The surface this binder covers, on a PRC-barrel domain-containing protein from Actinomycetes, is a patchwork of loops, strands and short helices. Nonpolar side chains sit among charged ones, with stretches of backbone open to hydrogen bonding.

Target sequence: MNEQAQVPQVPLVKLGDTDLVLADPSDDIRGRTVVDAAGEKVGKVDGLFLDHDEAKVRLLEVVDGGFLGLGKESRLIPVELVRSVDDDQVVIDRDQQTVIGAPGYDPELTDAPDYFDNLYDYYEVGPFWAPGAMYRRPPYHP

The starting minibinder, 63 residues long: MKRRYYLIDEYGWTVMSPEELRELIAEANREYGMNIVYDENGGYTEEQREALYEAYYRRQRRR

Every structure and binding outcome here is computed, and none is measured.

The binder lays a long loop across the target. Binder residues 3 to 8 run past target Asp27 and the strand around Ser84, while binder residues 13 to 16 pair with the backbone of target Val21, Ala23, Ala55 and Val57. A second loop, between the binder's two helices, covers target Pro25. Each variant is made from the template, meaning the best design so far.

With tryptophan in place of Met16, binding is predicted to deteriorate sharply. This loop methionine pairs its backbone with target Val21. The variant has no reliable placement on the target, so it is only a guess that the bulky ring disturbs the pairing.

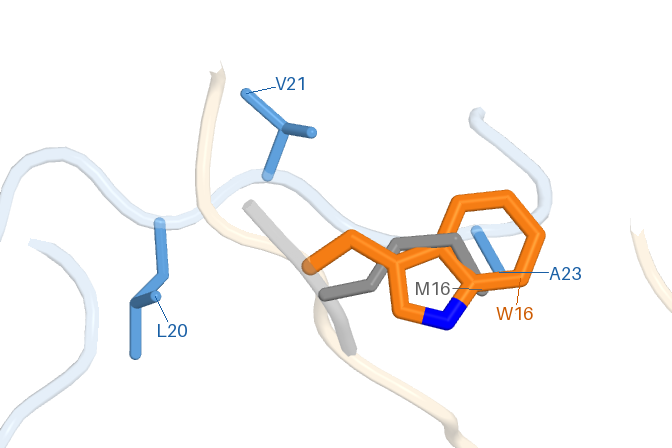
Tryptophan (orange) in place of Met16 (gray), with target Leu20, Val21 and Ala23 (blue). Each close-up shows one of several predicted models, with close polar atoms joined by dashes; the text goes by what most predictions agree on, which may be fewer bonds.

For tyrosine in place of Arg3, arginine in place of Glu10 and methionine in place of Glu40, the model expects binding to fall steeply. Binder position 3 loses its salt bridge to target Asp86 and hydrogen bond to Ser84, while position 10 leaves target Lys56 for Tyr135. Position 40 stays peripheral, so the lost polar bonds are the likelier cause.

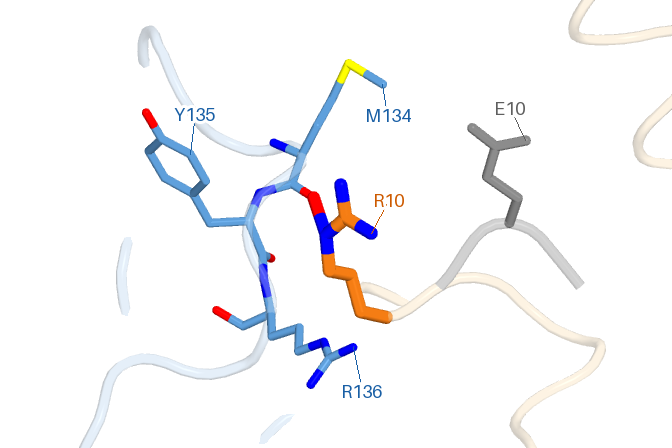
Arginine in place of Glu10, with target Met134, Tyr135 and Arg136.

There is reason to expect that alanine in place of Pro18 makes binding much weaker. The proline, in the first helix, only grazes target Asp19 and Val21, yet without it no dependable bound arrangement emerges. Contacts do not explain this; proline's rigidity may help shape the binder.

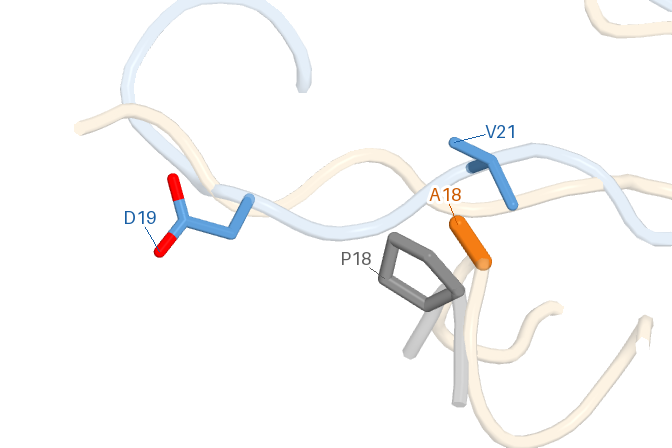
Alanine in place of Pro18, with target Asp19 and Val21.

In the prediction, lysine in place of Gly12, isoleucine in place of Val15 and histidine in place of Arg49 leave the binder about as sticky as before. Salt bridges to target Asp24 and Asp27 pass from binder Arg49 to Lys12, perhaps an even trade. Binder Ile15 keeps valine's nonpolar neighbors, including target Leu20 and Leu50. The template stays.

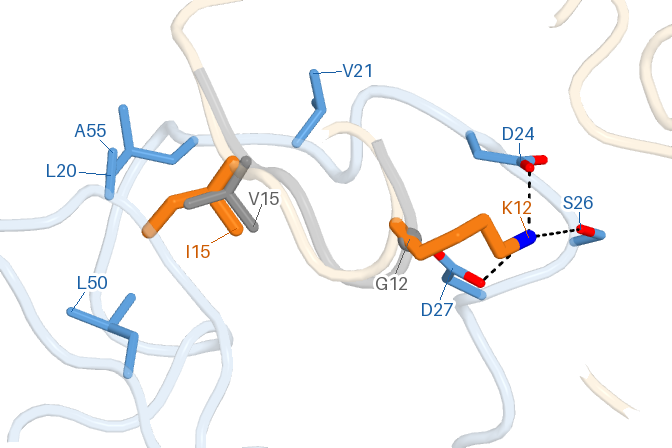
Isoleucine in place of Val15 and lysine in place of Gly12, with target Leu20, Asp24, Asp27 and Leu50.

What valine in place of Leu7, valine in place of Pro18 and phenylalanine in place of Tyr44 produce is far weaker predicted binding. In the template, Leu7 rests on target Pro139 and Tyr140, and binder Tyr44 hydrogen-bonds to the backbone of target Ala23. Phenylalanine lacks tyrosine's hydroxyl, but the complex is too uncertain to single out a cause.

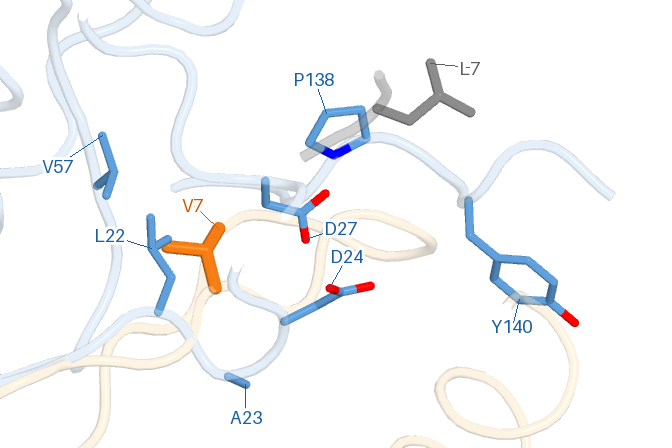
Valine in place of Leu7, with target Asp27, Pro138 and Tyr140.

With histidine in place of Gly43, asparagine in place of Tyr44 and glutamine in place of Tyr56, modelled binding deteriorates greatly. Binder Tyr44 covers target Ala23 through Pro25, a stretch the smaller asparagine hardly reaches, and binder Tyr38 also lets go of that proline. The other two positions make little or no contact, which points toward the missing ring.

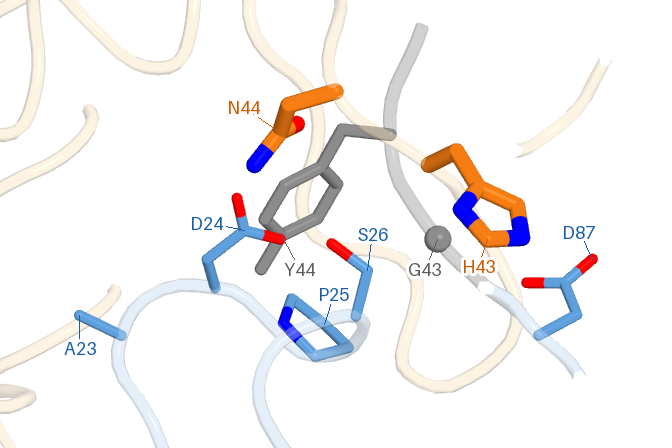
Asparagine in place of Tyr44 and histidine in place of Gly43, with target Ala23 through Ser26.

For tyrosine in place of Arg3, leucine in place of Tyr6 and leucine in place of Asp39, the model expects a large fall in binding. The salt bridge to target Asp86 disappears again, and binder Leu6 keeps none of tyrosine's hold on target Asp27, Val82, Arg83 and Val85. Either loss could matter; binder position 39 remains marginal.

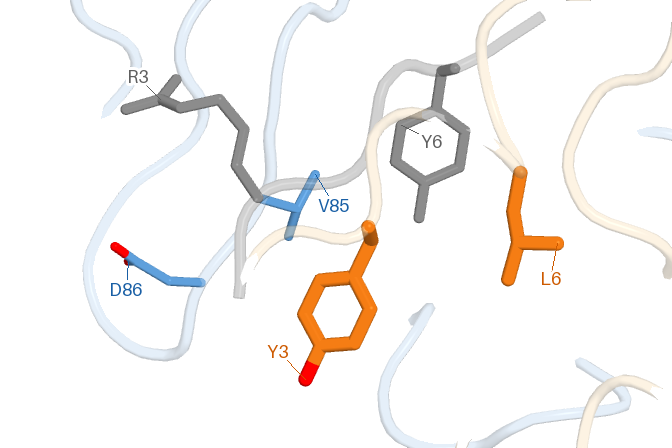
Tyrosine in place of Arg3 and leucine in place of Tyr6, with target Val85 and Asp86.

Phenylalanine in place of Glu10, proline in place of Gly43 and tryptophan in place of Tyr53 can be expected to make binding weaker. Binder Trp53 reaches target Ala23 from the second helix. That gain apparently fails to cover the loss of binder position 10's backbone bond to target Lys56 and binder Arg49's salt bridge to target Asp27.

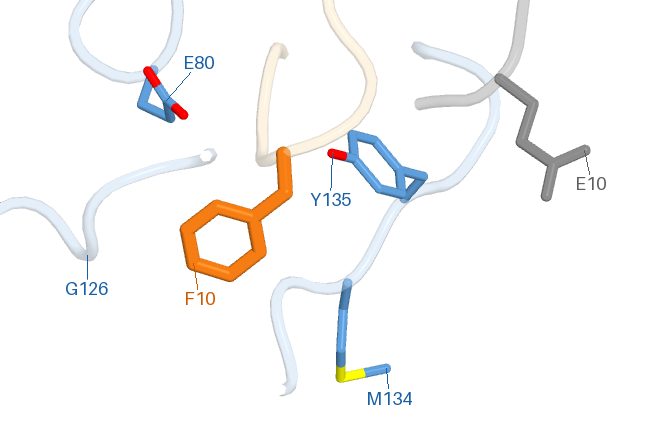
Phenylalanine in place of Glu10, with target Glu80, Met134 and Tyr135.

As modelled, arginine in place of Tyr6, proline in place of Ile8 and phenylalanine in place of Glu10 render the binder hardly more or less sticky. Binder Arg6 trades tyrosine's contacts for a salt bridge to target Asp27, binder Pro8 moves from target Glu80 and Pro138 to Val82, and binder Phe10 leans on target Lys56. Gains seem to balance losses, and the template is unchanged.

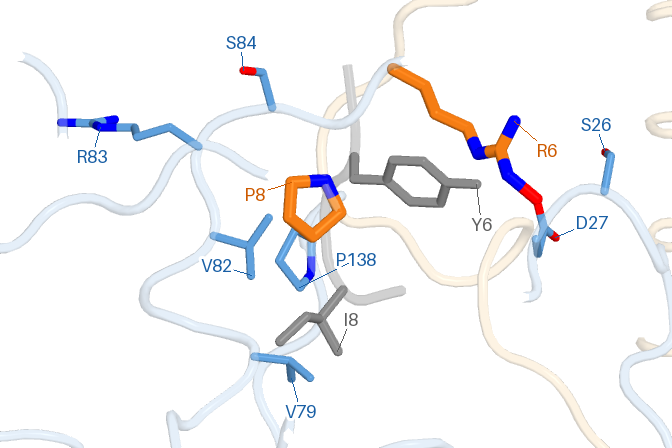
Proline in place of Ile8 and arginine in place of Tyr6, with target Asp27, Val82 and Arg83.

What phenylalanine in place of Tyr11 produces is tighter predicted binding. This loop tyrosine only brushes target Lys56, whereas phenylalanine settles against target Ala23. Without its hydroxyl, the ring plausibly suits that small nonpolar side chain better. Binder Tyr6 also gains a backbone bond to target Val85. This variant becomes the template.

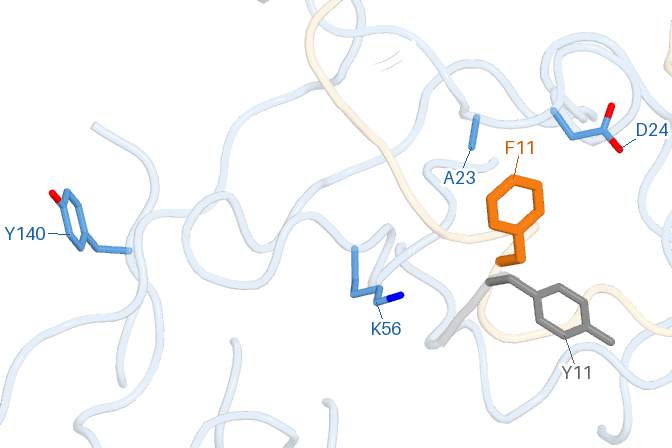
Phenylalanine in place of Tyr11, with target Ala23, Asp24 and Lys56.

With tyrosine in place of Trp13, computed binding deteriorates badly. The tryptophan sits in a nonpolar pocket of target Ile29, Val57, Leu60, Val79 and Val82. Tyrosine gives up target Ile29, Leu60 and Val82 and hydrogen-bonds to the backbone of Asp27 as the binder shifts. Its polar tip may be a poor match for the pocket.

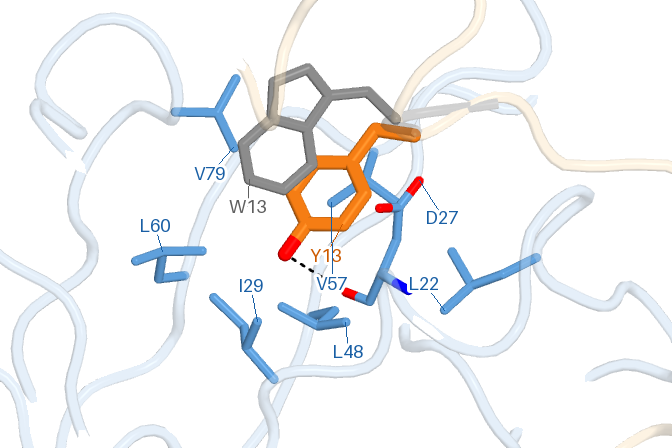
Tyrosine in place of Trp13, with target Asp27, Ile29, Val57, Leu60 and Val79.

For valine in place of Trp13, glutamate in place of Thr14 and histidine in place of Arg49, the model expects binding to plunge. No trustworthy complex appears. The mutations put the pocket packing, binder Thr14's hydrogen bond to target Lys56 and binder Arg49's salt bridges at risk together, so their effects cannot be separated.

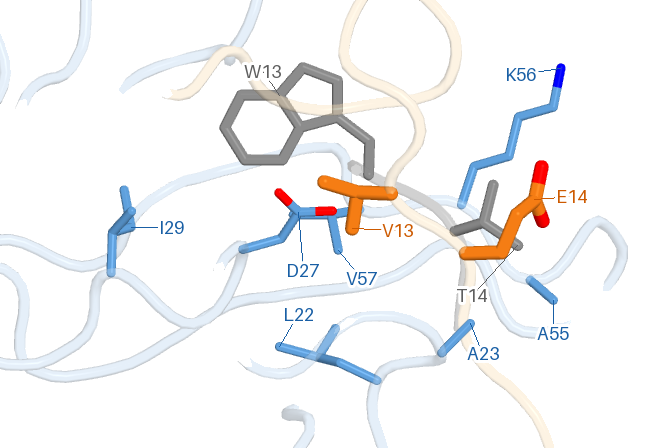
Valine in place of Trp13 and glutamate in place of Thr14, with target Ala23, Ile29, Lys56 and Val57.

There is reason to expect that phenylalanine in place of Tyr5, tyrosine in place of Ile8 and serine in place of Gly12 make binding stronger. In the template, Ile8 lies against target Asp27 and Val85; tyrosine instead hydrogen-bonds to the backbone of target Val79 and Val82. The binder shifts, its Ser12 backbone bonds to target Lys56, and its Arg3 engages target Ser84. These gains may outweigh binder Glu10's lost salt bridge to that lysine. All three mutations enter the template.

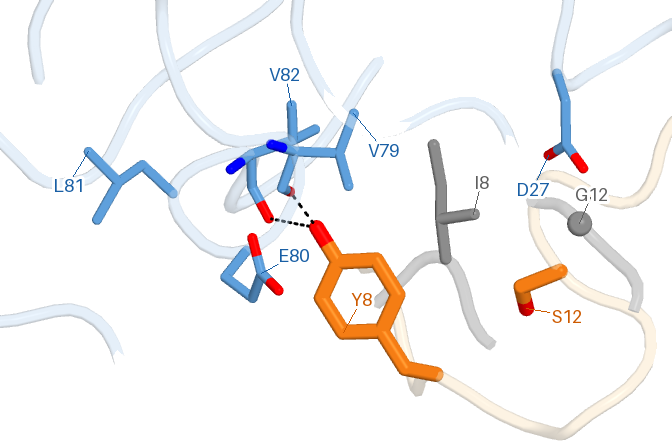
Tyrosine in place of Ile8 and serine in place of Gly12, with target Asp27, Val79, Glu80 and Val82.

In the model, asparagine in place of Phe11, isoleucine in place of Tyr38 and arginine in place of Tyr53 render the binder far less sticky. The first two remove rings from target Ala23 and Pro25, and binder Tyr8 loses its bonds to the target backbone. Binder position 53 has no lasting contact either way, so the damage probably lies in the loops.

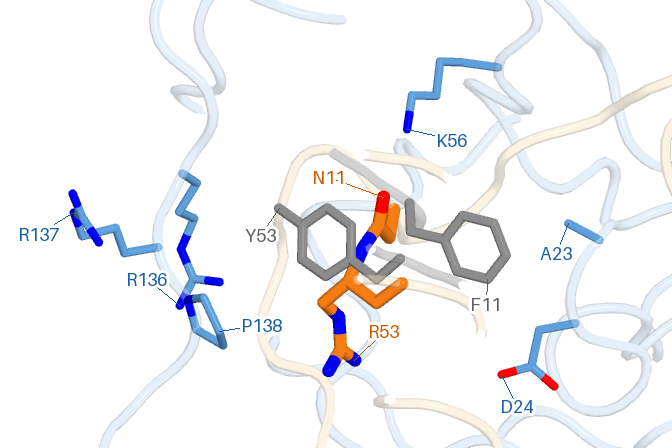
Asparagine in place of Phe11 and arginine in place of Tyr53, with target Ala23, Lys56 and Arg137.

What histidine in place of Phe5, histidine in place of Tyr6 and tyrosine in place of Phe11 produce is weaker predicted binding. Binder Tyr11 gains a hydrogen bond to target Ala23, but the histidines abandon target Ser84, Asp27, Val82 and Val85. Binder Arg3 loses contacts too, suggesting that the start of the loop loosens.

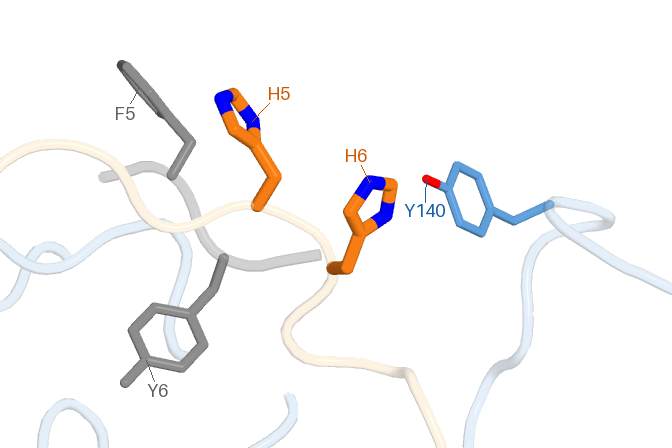
Histidines in place of Tyr6 and Phe5, with target Tyr140.

With histidine in place of Arg4, tryptophan in place of Phe5 and tyrosine in place of Leu21, binding is expected to deteriorate severely. Binder Arg4 bonds to target Ser26, Asp27 and Val85, and the shorter, mostly neutral histidine holds none of them. New contacts, from the tryptophan to target Val85 and the tyrosine to target Val21, apparently cannot compensate.

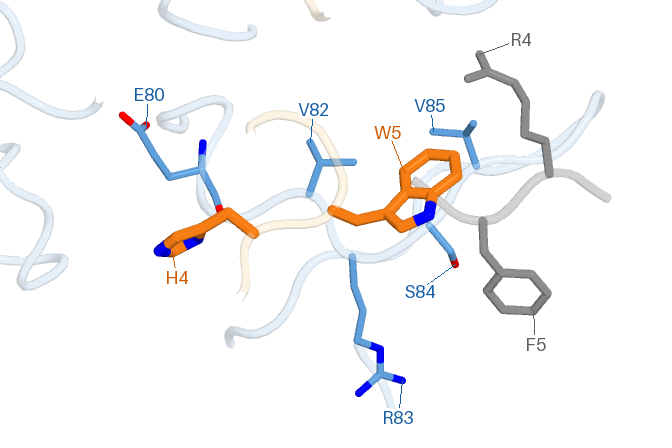
Histidine in place of Arg4 and tryptophan in place of Phe5, with target Arg83, Ser84 and Val85.

For isoleucine in place of Tyr8, tyrosine in place of Phe11 and glycine in place of Ser12, the model expects binding to fall a long way. Restoring these starting residues removes their hydrogen bonds to target Val79, Val82 and Lys56 and their packing against Ala23. That supports the value of the three adopted mutations as a group.

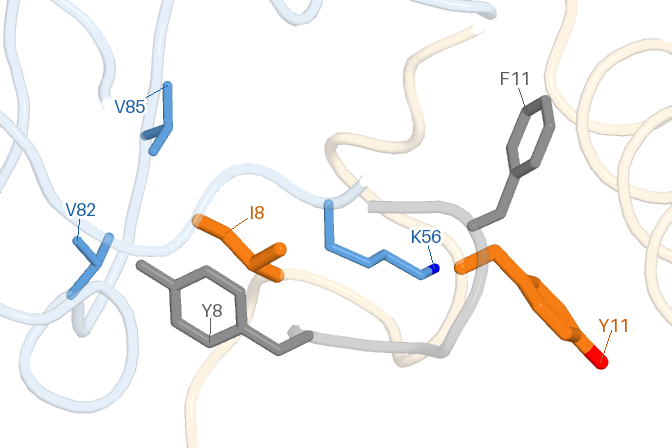
Isoleucine in place of Tyr8 and tyrosine in place of Phe11, with target Lys56, Val82 and Val85.

Histidine in place of Tyr44 can be expected to make binding weaker. It still touches target Pro25 but loses the packing against Ala23 and Asp24 and the hydrogen bond to Ala23's backbone. The smaller ring seems too short to span this target loop.

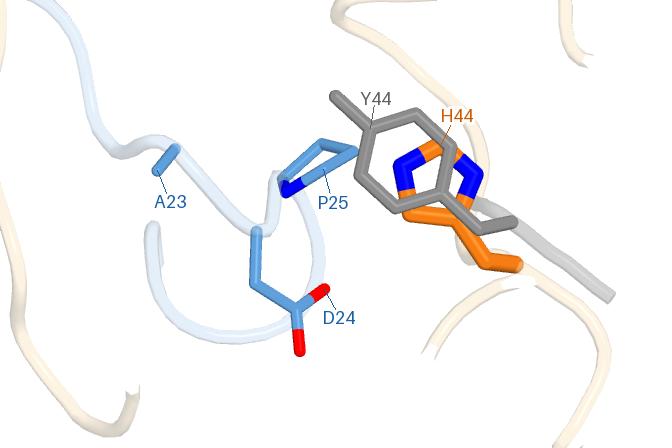
Histidine in place of Tyr44, with target Ala23, Asp24 and Pro25.

By prediction, lysine in place of Phe5, leucine in place of Trp13 and arginine in place of Tyr57 render the binder stickier. Leucine keeps tryptophan's backbone bonds to target Asp27 and Val57 but fills less of the pocket. Binder Tyr6 now reaches target Ile29 and Val79, perhaps using the freed space, while losing its bond to target Arg83. Binder Lys5 only skims the target and Arg57 makes no stable contact, though no mutation can be credited alone. All three are kept.

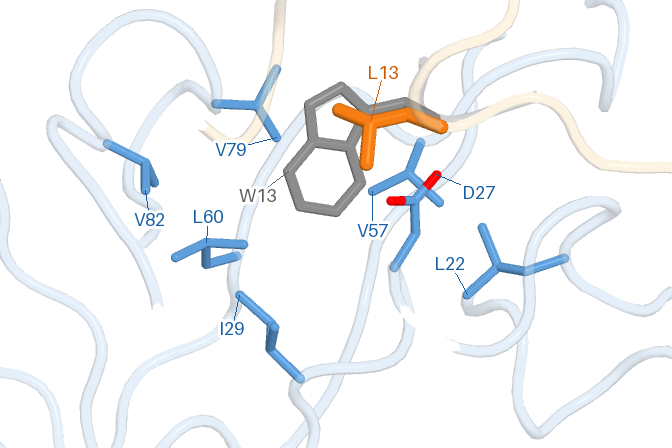
Leucine in place of Trp13, with target Asp27, Ile29, Val57 and Val79.

This last variant is the best design overall and is predicted to bind far better than the start. It differs by carrying Lys5, Tyr8, Phe11, Ser12, Leu13 and Arg57.

Final sequence: MKRRKYLYDEFSLTVMSPEELRELIAEANREYGMNIVYDENGGYTEEQREALYEAYRRRQRRR

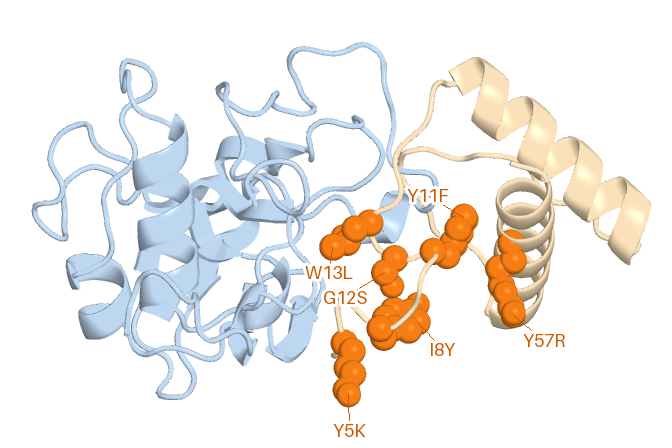
The whole final complex, with the target pale blue, the binder pale orange and side chains that differ from the start as orange spheres.

For this target, the predictions favor an extended binder loop whose positions 13 to 16 pair with the target backbone. They favor arginines at binder positions 3 and 4, facing target Asp86 and Asp27, and tyrosine at 6 with leucine at 13 sharing the nonpolar pocket around target Val79. Binder position 15 suits valine and apparently tolerates isoleucine. Tyrosine at 8 and serine at 12 belong to a favorable combination, although that tyrosine has no firm contact in the final complex.

Over target Ala23 to Pro25, the predictions favor aromatic rings: phenylalanine at binder position 11 and tyrosines at 38 and 44. Single mutations in the binder argue against tyrosine at 13, tryptophan at 16, alanine at 18 and histidine at 44. Combined mutations suggest, less firmly, avoiding changes that strip away the salt bridges to the target's aspartates without supplying new ones.